Student: The target is bacterial large ribosomal subunit protein uL22: MQATAKQTDIKMTPRKLRRVINEVRGKAAADAMRMLKFMPYFAARVVEHNLTAAIANAAQKFGGRAEELKITEIFADESVTLKRARPRAQGRMYKRFKRTSHLTIKLTKN

The starting antibody Fv is: VH: EVQLVESGGGLVQPGGSLRLSCAASGYISKLSFVHWVRQAPGKGLEWVGYNNEGWGLKNYNEKFKGRFTISSDKSKNTAYLQMNSLRAEDTAVYYCSRPDPKYLVDYWGQGTLVTVSS VL: DIQMTQSPSSLSASVGDRVTITCRASQAGYGWYAWYQQKPGKAPKLLIYSTSYLATGVPSRFSGSGSGTDFTLTISSLQPEDFATYYCQEFDDESSTFGQGTKVEIK

Predicted complex (target, then binder):
């Protein structure tokens, strides 16, 4: 049984997120929450928020509790938030890029 | 178990410099960062700054910016507090602290006394 | 910068009393607050982190609460070993501030 939460367009680089991600990968969700709350860093708040959402999704989907759930996948991808395309020449579209991250957490119940 | 030992304190003249060391022994989490905290005699705690080497972050209490520099030597498992242009009001016990998110505990050294006096 | 105003500056209480110490931030941060205990001649010891979570080995008679700018440390049944000075702390990625301290004396 699995539940997923994904947060998009996080205004933080994947490198900063991965520093926190790597410490909680594979942990029980309850243990990870305790570790994240101990960390005073903003990146830890971002991961904590998404983990809270994933736990809530598991509770809704199959009644999972944080103590029963394991973080089986957690990763950050670089994303680009496209701004509105603006023609610069006849019919051409020019894209502007804004660096963001996507954070994905998958929880599994045995 | 982690132990922290501060050293390098002592008597120094106003305008002088000292480098404090915070040597760690035992296993340390990669997420642990080092705070420096000072306490003047009979006074409360005052945050000096931190260094998180693994994250490339360091910040200082603005009160000390420009006079104090925090660094570390990963190969020696040691953090440093370089203090320049010392003043009488810098007289304090200086502590280092390393939080450990894995064990949900912080580690503190015993402190090292810095006395700035003519 | 954030100021942390701690109250009271000192108090006296008997063993078994419920003790409450408050701390007020001058403005809201992102919500990471801690409480420390310090005994004379010793380094501080972390009691509470992230407003309400007990550090390892801290007795359950200690609890923390708060929201916004107002934070509280409670000792539900004061013990003789709880004679100490207590400090609140705010932390974010840029800076940290301690409160001025509260000395707890046992009658």
């Amino acid at each position: 049984m699995q539940a997923t939460a994904k947060q998009t367009d996080i205004k933080m680089t994947p490198r900063k997120l991965r520093r926190v991600i790597n410490e909680v990968r594979g942990k029980a969700a309850a243990d990870a929450m305790r570790m994240l709350k101990f960390m005073p860093y903003f990146a830890a708040r971002v991961v904590e928020h998404n983990l809270t959402a994933a736990i809530a999704n598991a509770a809704q989907k199959f009644g999972g509790r944080a103590e029963e759930l394991k973080i089986t996948e957690i990763f950050a991808d670089e994303s680009v938030t496209l701004k509105r395309a603006r023609p610069r020449a006849q019919g051409r579209m020019y894209k502007r890029f804004k660096r963001t991250s996507h954070l994905t957490i998958k929880l599994t119940k045995n | 178990e982690v132990q922290l030992v501060e050293s390098g304190g002592g008597l120094v003249q106003p305008g002088g410099s000292l480098r404090l060391s915070c040597a760690a022994s035992g296993y340390i989490s990669k997420l642990s960062f080092v705070h420096w905290v000072r306490q003047a005699p009979g006074k409360g705690l005052e945050w000096v700054g931190y260094n998180n080497e693994g994250w490339g972050l360091k910040n200082y209490n603005e009160k000390f910016k420009g006079r104090f520099t925090i660094s570390s030597d990963k190969s020696k498992n040691t953090a440093y507090l370089q203090m320049n242009s010392l003043r009488a009001e810098d007289t304090a016990v200086y502590y280092c602290s390393r939080p450990d998110p894995k064990y949900l505990v912080d580690y503190w050294g015993q402190g090292t006394l810095v006395t700035v006096s003519s | 910068d954030i100021q942390m105003t701690q109250s009271p500056s000192s108090l006296s209480a008997s063993v078994g009393d419920r003790v409450t110490i408050t701390c007020r931030a001058s403005q809201a941060g992102y919500g990471w607050y801690a409480w420390y205990q310090q005994k004379p001649g010793k380094a501080p010891k972390l009691l509470i982190y992230s407003t309400s979570y007990l550090a390892t080995g801290v007795p359950s008679r200690f609890s923390g609460s708060g929201s916004g700018t107002d934070f509280t440390l409670t000792i539900s049944s004061l013990q003789p070993e709880d004679f100490a000075t207590y400090y609140c702390q705010e932390f974010d990625d840029e800076s940290s501030t301690f409160g001025q301290g509260t000395k707890v004396e046992i009658k």

How does it sit?

Tutor: The heavy chain (HC) and light chain (LC), each numbered sequentially, surround the target's K37 to Y41, where a helix runs into a loop. HC CDR-H3 and the LC aromatics meet F38 and its neighbours, while HC W55 reaches R19 on another helix. All structures and binding effects here are computed, not observed.

Student: What comes of HC P to A at position 101, with LC W to S at 32 and Y to Q at 49?

Tutor: A large predicted loss. These residues lie against target F38, and LC W32 also hydrogen-bonds to K37's backbone. With all three rings gone, no reliable pose emerges, and the swaps share the suspicion.

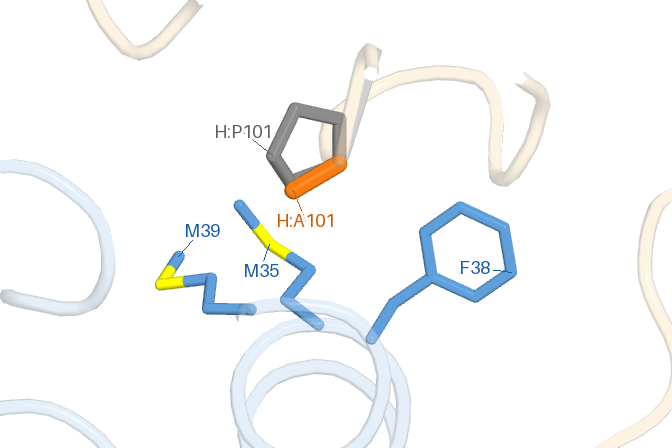
HC P to A at 101 near target M35, F38 and M39, with the old side chain gray, the new orange and target residues blue. Here and below, any dashes link polar atoms that lie close in one sampled model; the discussion ignores those that don't recur across predictions.

Student: And HC S to H at 29 and W to D at 55, with LC S to T at 50?

Tutor: The design is predicted to be neutral. HC D55 gives up tryptophan's contacts with target R19 and Y41 but makes a backbone hydrogen bond with R15. LC T50 bonds to K37's backbone, and HC H29 makes no lasting contact. Gains and losses may cancel.

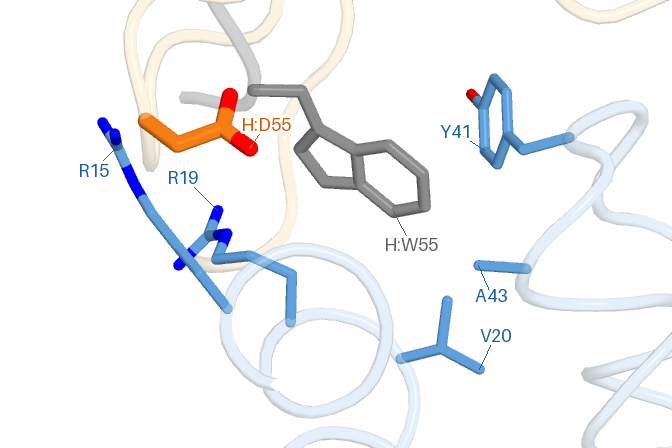
HC W to D at 55, with target R15, R19 and Y41.

Student: What about HC L to K at 104 and LC Y to G at 53?

Tutor: Predicted affinity falls sharply. In the parent, HC L104 rests on target R34 and F38, and LC Y53 on K37; now the pose is uncertain. Lysine may be repelled by R34, while glycine leaves nothing to pack with.

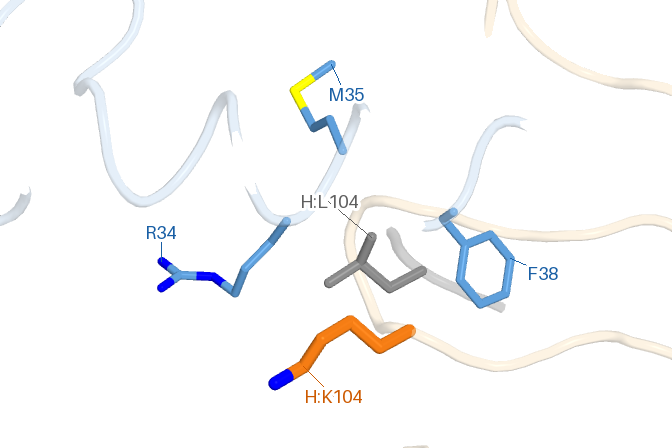
HC L to K at 104, with target R34, M35 and F38.

Student: Suppose HC takes L to F at 31 and L to Y at 104, and LC F to Y at 91?

Tutor: That is predicted to be tolerated, without a gain. HC Y104 keeps target R34 and F38 and adds M35, and LC Y91 stays on P40. HC F31, however, loses M39 and only grazes E23.

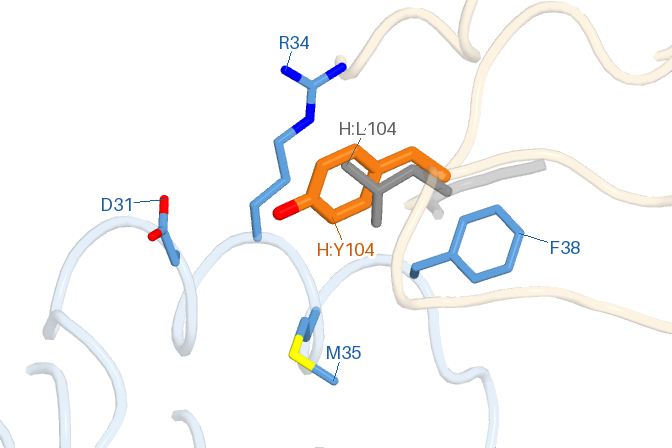
HC L to Y at 104, with target R34, M35 and F38.

Student: How about HC L to E at 57 and LC D to Y at 92?

Tutor: The pair is predicted to boost binding and becomes the parent. Neither old residue holds the target, but in CDR-H2, E57 now forms a salt bridge with target R19. That charge pairing is the likeliest explanation, since LC Y92 makes no stable contact. LC D93 loses its bond to F42's backbone.

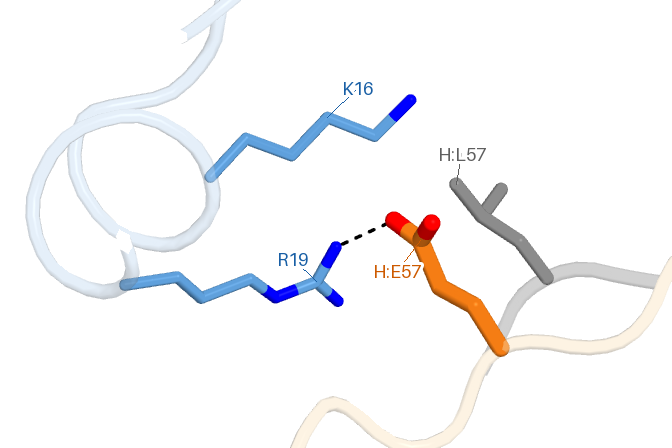
HC L to E at 57, with target K16 and R19.

Student: Then HC P to L at 99 and LC A to H at 55?

Tutor: Predicted affinity rises, and both swaps carry forward. Proline touches target F38, whereas leucine spans F38 and P40. LC H55 also reaches F38, which alanine does not, although LC W32 slips off it. Fuller burial of this hydrophobic patch plausibly helps.

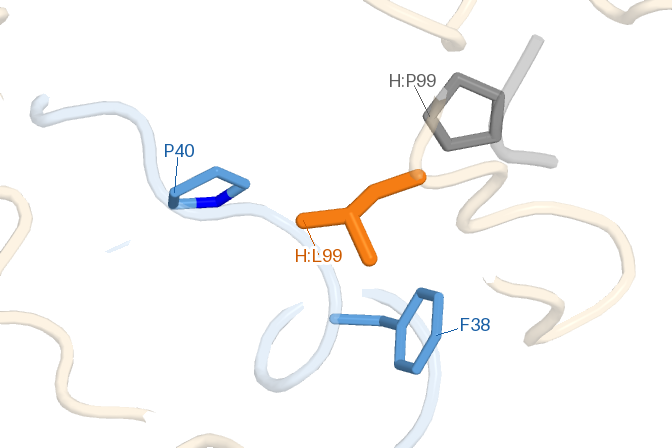
HC P to L at 99, with target F38 and P40.

Student: What of HC L to I at 31 and V to A at 105, with LC W to Q at 32?

Tutor: This is predicted to diminish binding. LC Q32 keeps the bond to target K37's backbone but trades P40 for K37 and R45 packing, and HC L99 loses P40 too. HC I31 stays on E23 and adds a backbone bond with Y41, while position 105 still skims F38. Uncovering P40 may be the cost.

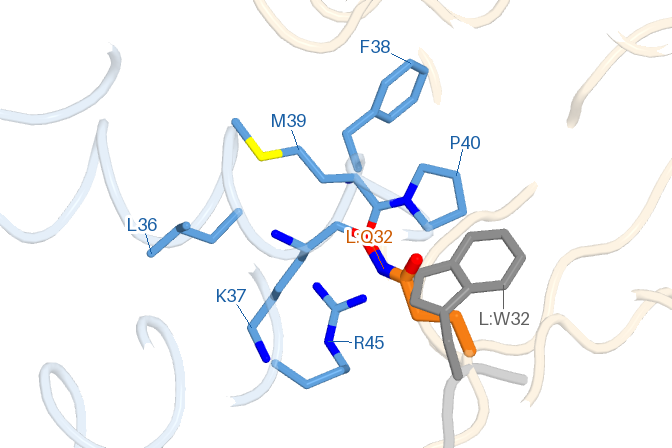
LC W to Q at 32, with target K37, P40 and R45.

Student: And HC L to V at 99, with LC Y to F at 49 and F to R at 91?

Tutor: It is predicted to be strongly deleterious. The shorter HC V99 misses target P40, while LC F49 keeps K37 and F38 and adds R34. LC R91 bonds to P40's backbone, but burying a charge there is probably expensive.

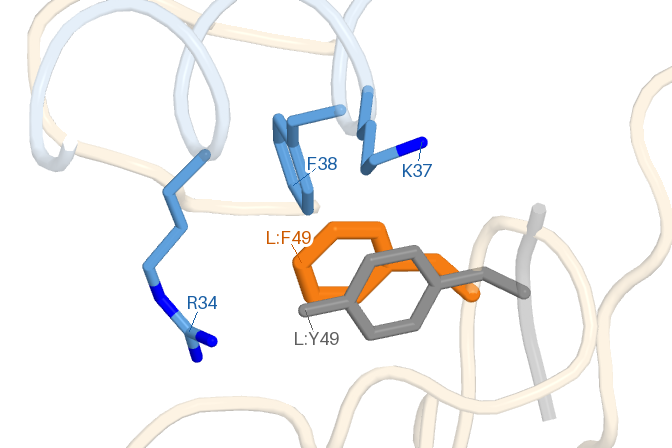
LC Y to F at 49, with target R34, K37 and F38.

Student: What follows from HC L to V at 104 and LC Y to F at 30?

Tutor: A predicted loss. HC V104 still meets target R34 and F38. LC F30 retains F42 but loses tyrosine's contacts with R45 and H49, and HC L99 comes off P40. Either swap could be responsible.

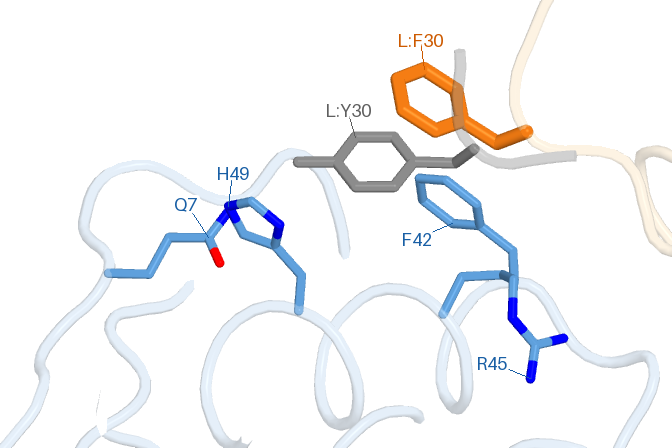
LC Y to F at 30, with target F42, R45 and H49.

Student: How do HC L to R at 104 and LC Y to W at 49 fare?

Tutor: They are predicted to be very damaging. Both keep their packing partners, but HC R104 brings a positive charge close to target R34. Repulsion would fit the earlier lysine design, though LC W49's bulk against K37 and F38 may contribute.

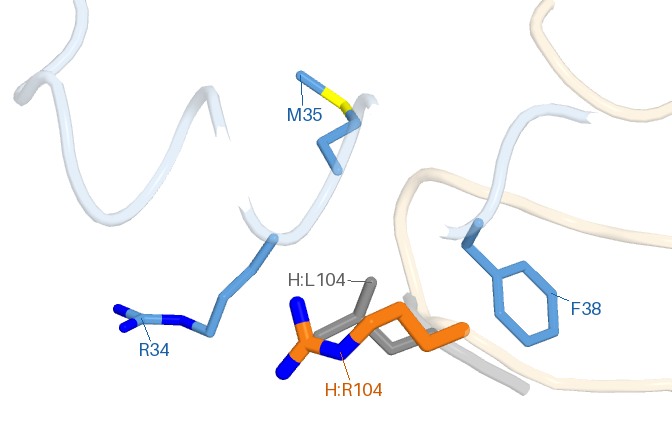
HC L to R at 104, with target R34, M35 and F38.

Student: What about HC L to I at 31 and N to V at 52, with LC S to T at 95?

Tutor: The design is predicted to be advantageous and becomes the parent. The swapped residues explain little: HC 31 stays on target E23, and the other two make no persistent contact. Elsewhere, HC F33 gains M39, HC E57 and LC E94 gain Y41, and HC W55 loses V20, suggesting an indirect adjustment of fit.

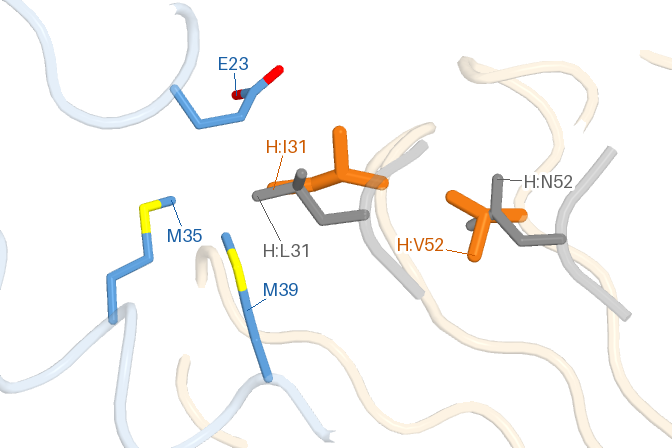
HC L to I at 31 and N to V at 52, with target E23, M35 and M39.

Student: And HC V to I at 105 with LC Y to G at 30?

Tutor: Predicted affinity holds level. HC 105 brushes target F38 either way. LC G30 gives up nearly all the packing on F42, R45 and H49, so that ring seems dispensable. This hints that the earlier loss with phenylalanine owes more to the accompanying HC V104.

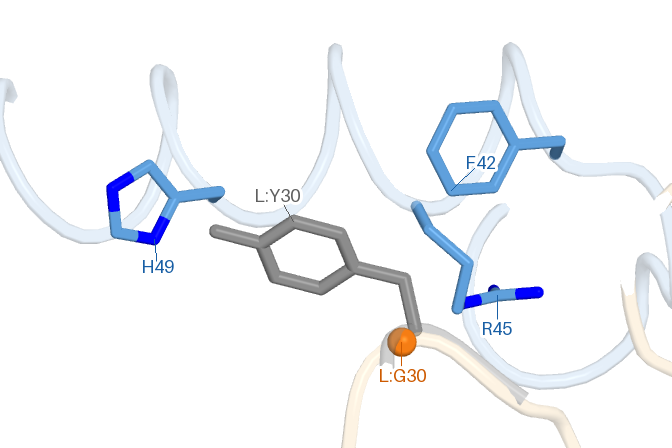
LC Y to G at 30, with target F42, R45 and H49.

Student: Suppose HC takes L to Y at 99 and LC F to Y at 91?

Tutor: Predicted affinity falls. HC Y99 keeps target F38 but loses P40, and HC F33 loses M39. LC Y91 remains on P40 and features in an earlier neutral design, so a poor fit at HC 99 seems more likely.

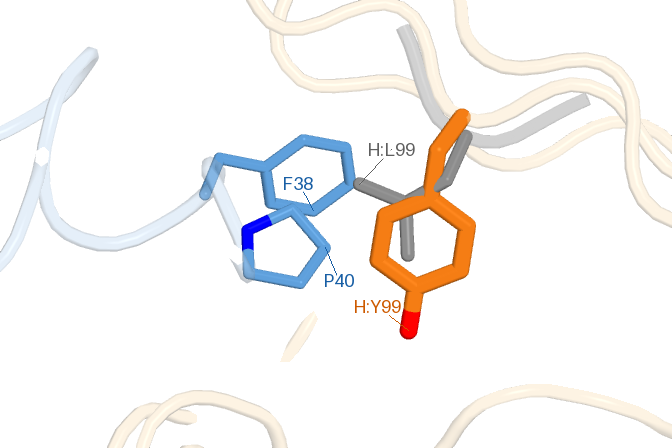
HC L to Y at 99, with target F38 and P40.

Student: What of LC W to T at 32 and Y to E at 49?

Tutor: A large predicted loss. LC T32 bonds to target R45 but abandons K37's backbone and P40. LC E49 keeps F38 yet loses K37, despite their opposite charges. HC P101 and LC L46 also leave F38. Small polar groups apparently replace these rings poorly.

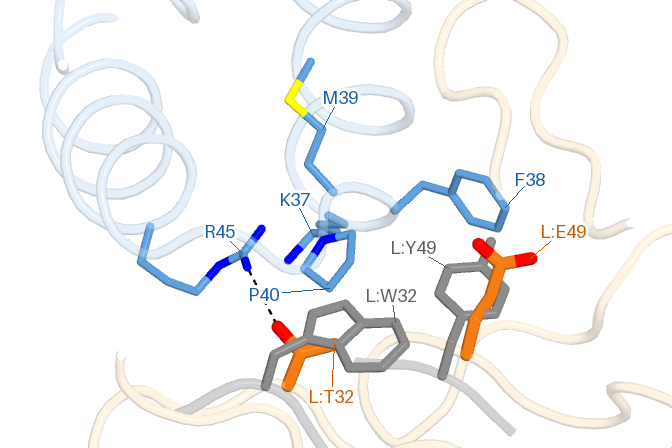
LC W to T at 32 and Y to E at 49, with target K37, F38, P40 and R45.

Student: And HC L to R at 99 and P to L at 101?

Tutor: They are predicted to diminish binding greatly. HC R99 loses target P40, HC L101 keeps only M39, and LC L46 leaves F38. A charge beside F38 and the loss of proline's rigidity could both disturb CDR-H3.

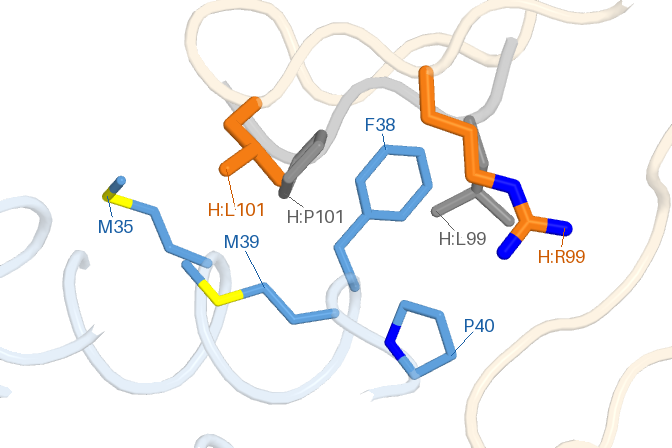
HC L to R at 99 and P to L at 101, with target F38, M39 and P40.

Student: How about HC P to S at 101 and L to N at 104?

Tutor: This is predicted to be deleterious. HC S101 adds target M35 to F38 and M39, but HC N104 loses R34, and contacts elsewhere with M39 and Y41 disappear. Polar side chains probably suit this greasy surface less well.

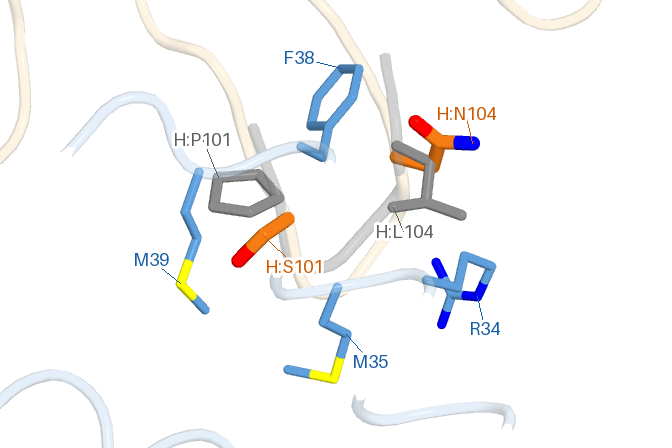
HC P to S at 101 and L to N at 104, with target R34, M35, F38 and M39.

Student: What about HC E to Y at 57, L to I at 99 and L to S at 104?

Tutor: Predicted affinity drops. HC I99 preserves target F38 and P40, and HC S104 hydrogen-bonds to R34 instead of packing on it. HC Y57 merely leans on R19, forfeiting the salt bridge and Y41. A new bridge from LC E94 to K16 apparently does not compensate.

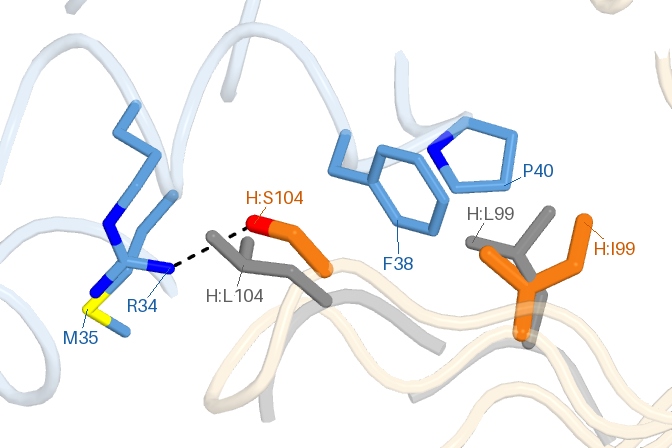
HC L to S at 104 and L to I at 99, with target R34, F38 and P40.

Student: Which design is best overall?

Tutor: The one carrying HC I31, V52, E57 and L99 with LC H55, Y92 and T95. It has a confidently modelled interface and a large predicted gain over the start: VH: EVQLVESGGGLVQPGGSLRLSCAASGYISKISFVHWVRQAPGKGLEWVGYNVEGWGEKNYNEKFKGRFTISSDKSKNTAYLQMNSLRAEDTAVYYCSRLDPKYLVDYWGQGTLVTVSS VL: DIQMTQSPSSLSASVGDRVTITCRASQAGYGWYAWYQQKPGKAPKLLIYSTSYLHTGVPSRFSGSGSGTDFTLTISSLQPEDFATYYCQEFYDETSTFGQGTKVEIK

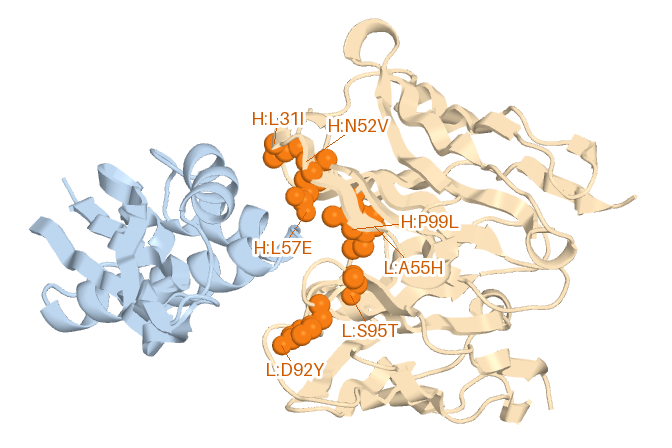
The final complex, with the target pale blue, the binder pale orange and side chains differing from the start as orange spheres.

Student: So what does this target want?

Tutor: The predictions favor a snug, largely hydrophobic enclosure of target F38, M39 and P40: leucine at HC 99, proline at HC 101, and rings at LC 32, 49, 55 and 91. LC W32 also bonds to K37's backbone, and every design replacing LC Y49, even with another aromatic, shows a large predicted loss. HC 104 suits a sizeable uncharged residue, leucine or tyrosine, and an acid at HC 57 complements target R19. LC 30 looks more forgiving.

They disfavor positive charge at HC 99, HC 104 or LC 91, and small or polar replacements around the central patch. Because the swaps come in groups, each single-position preference remains an inference.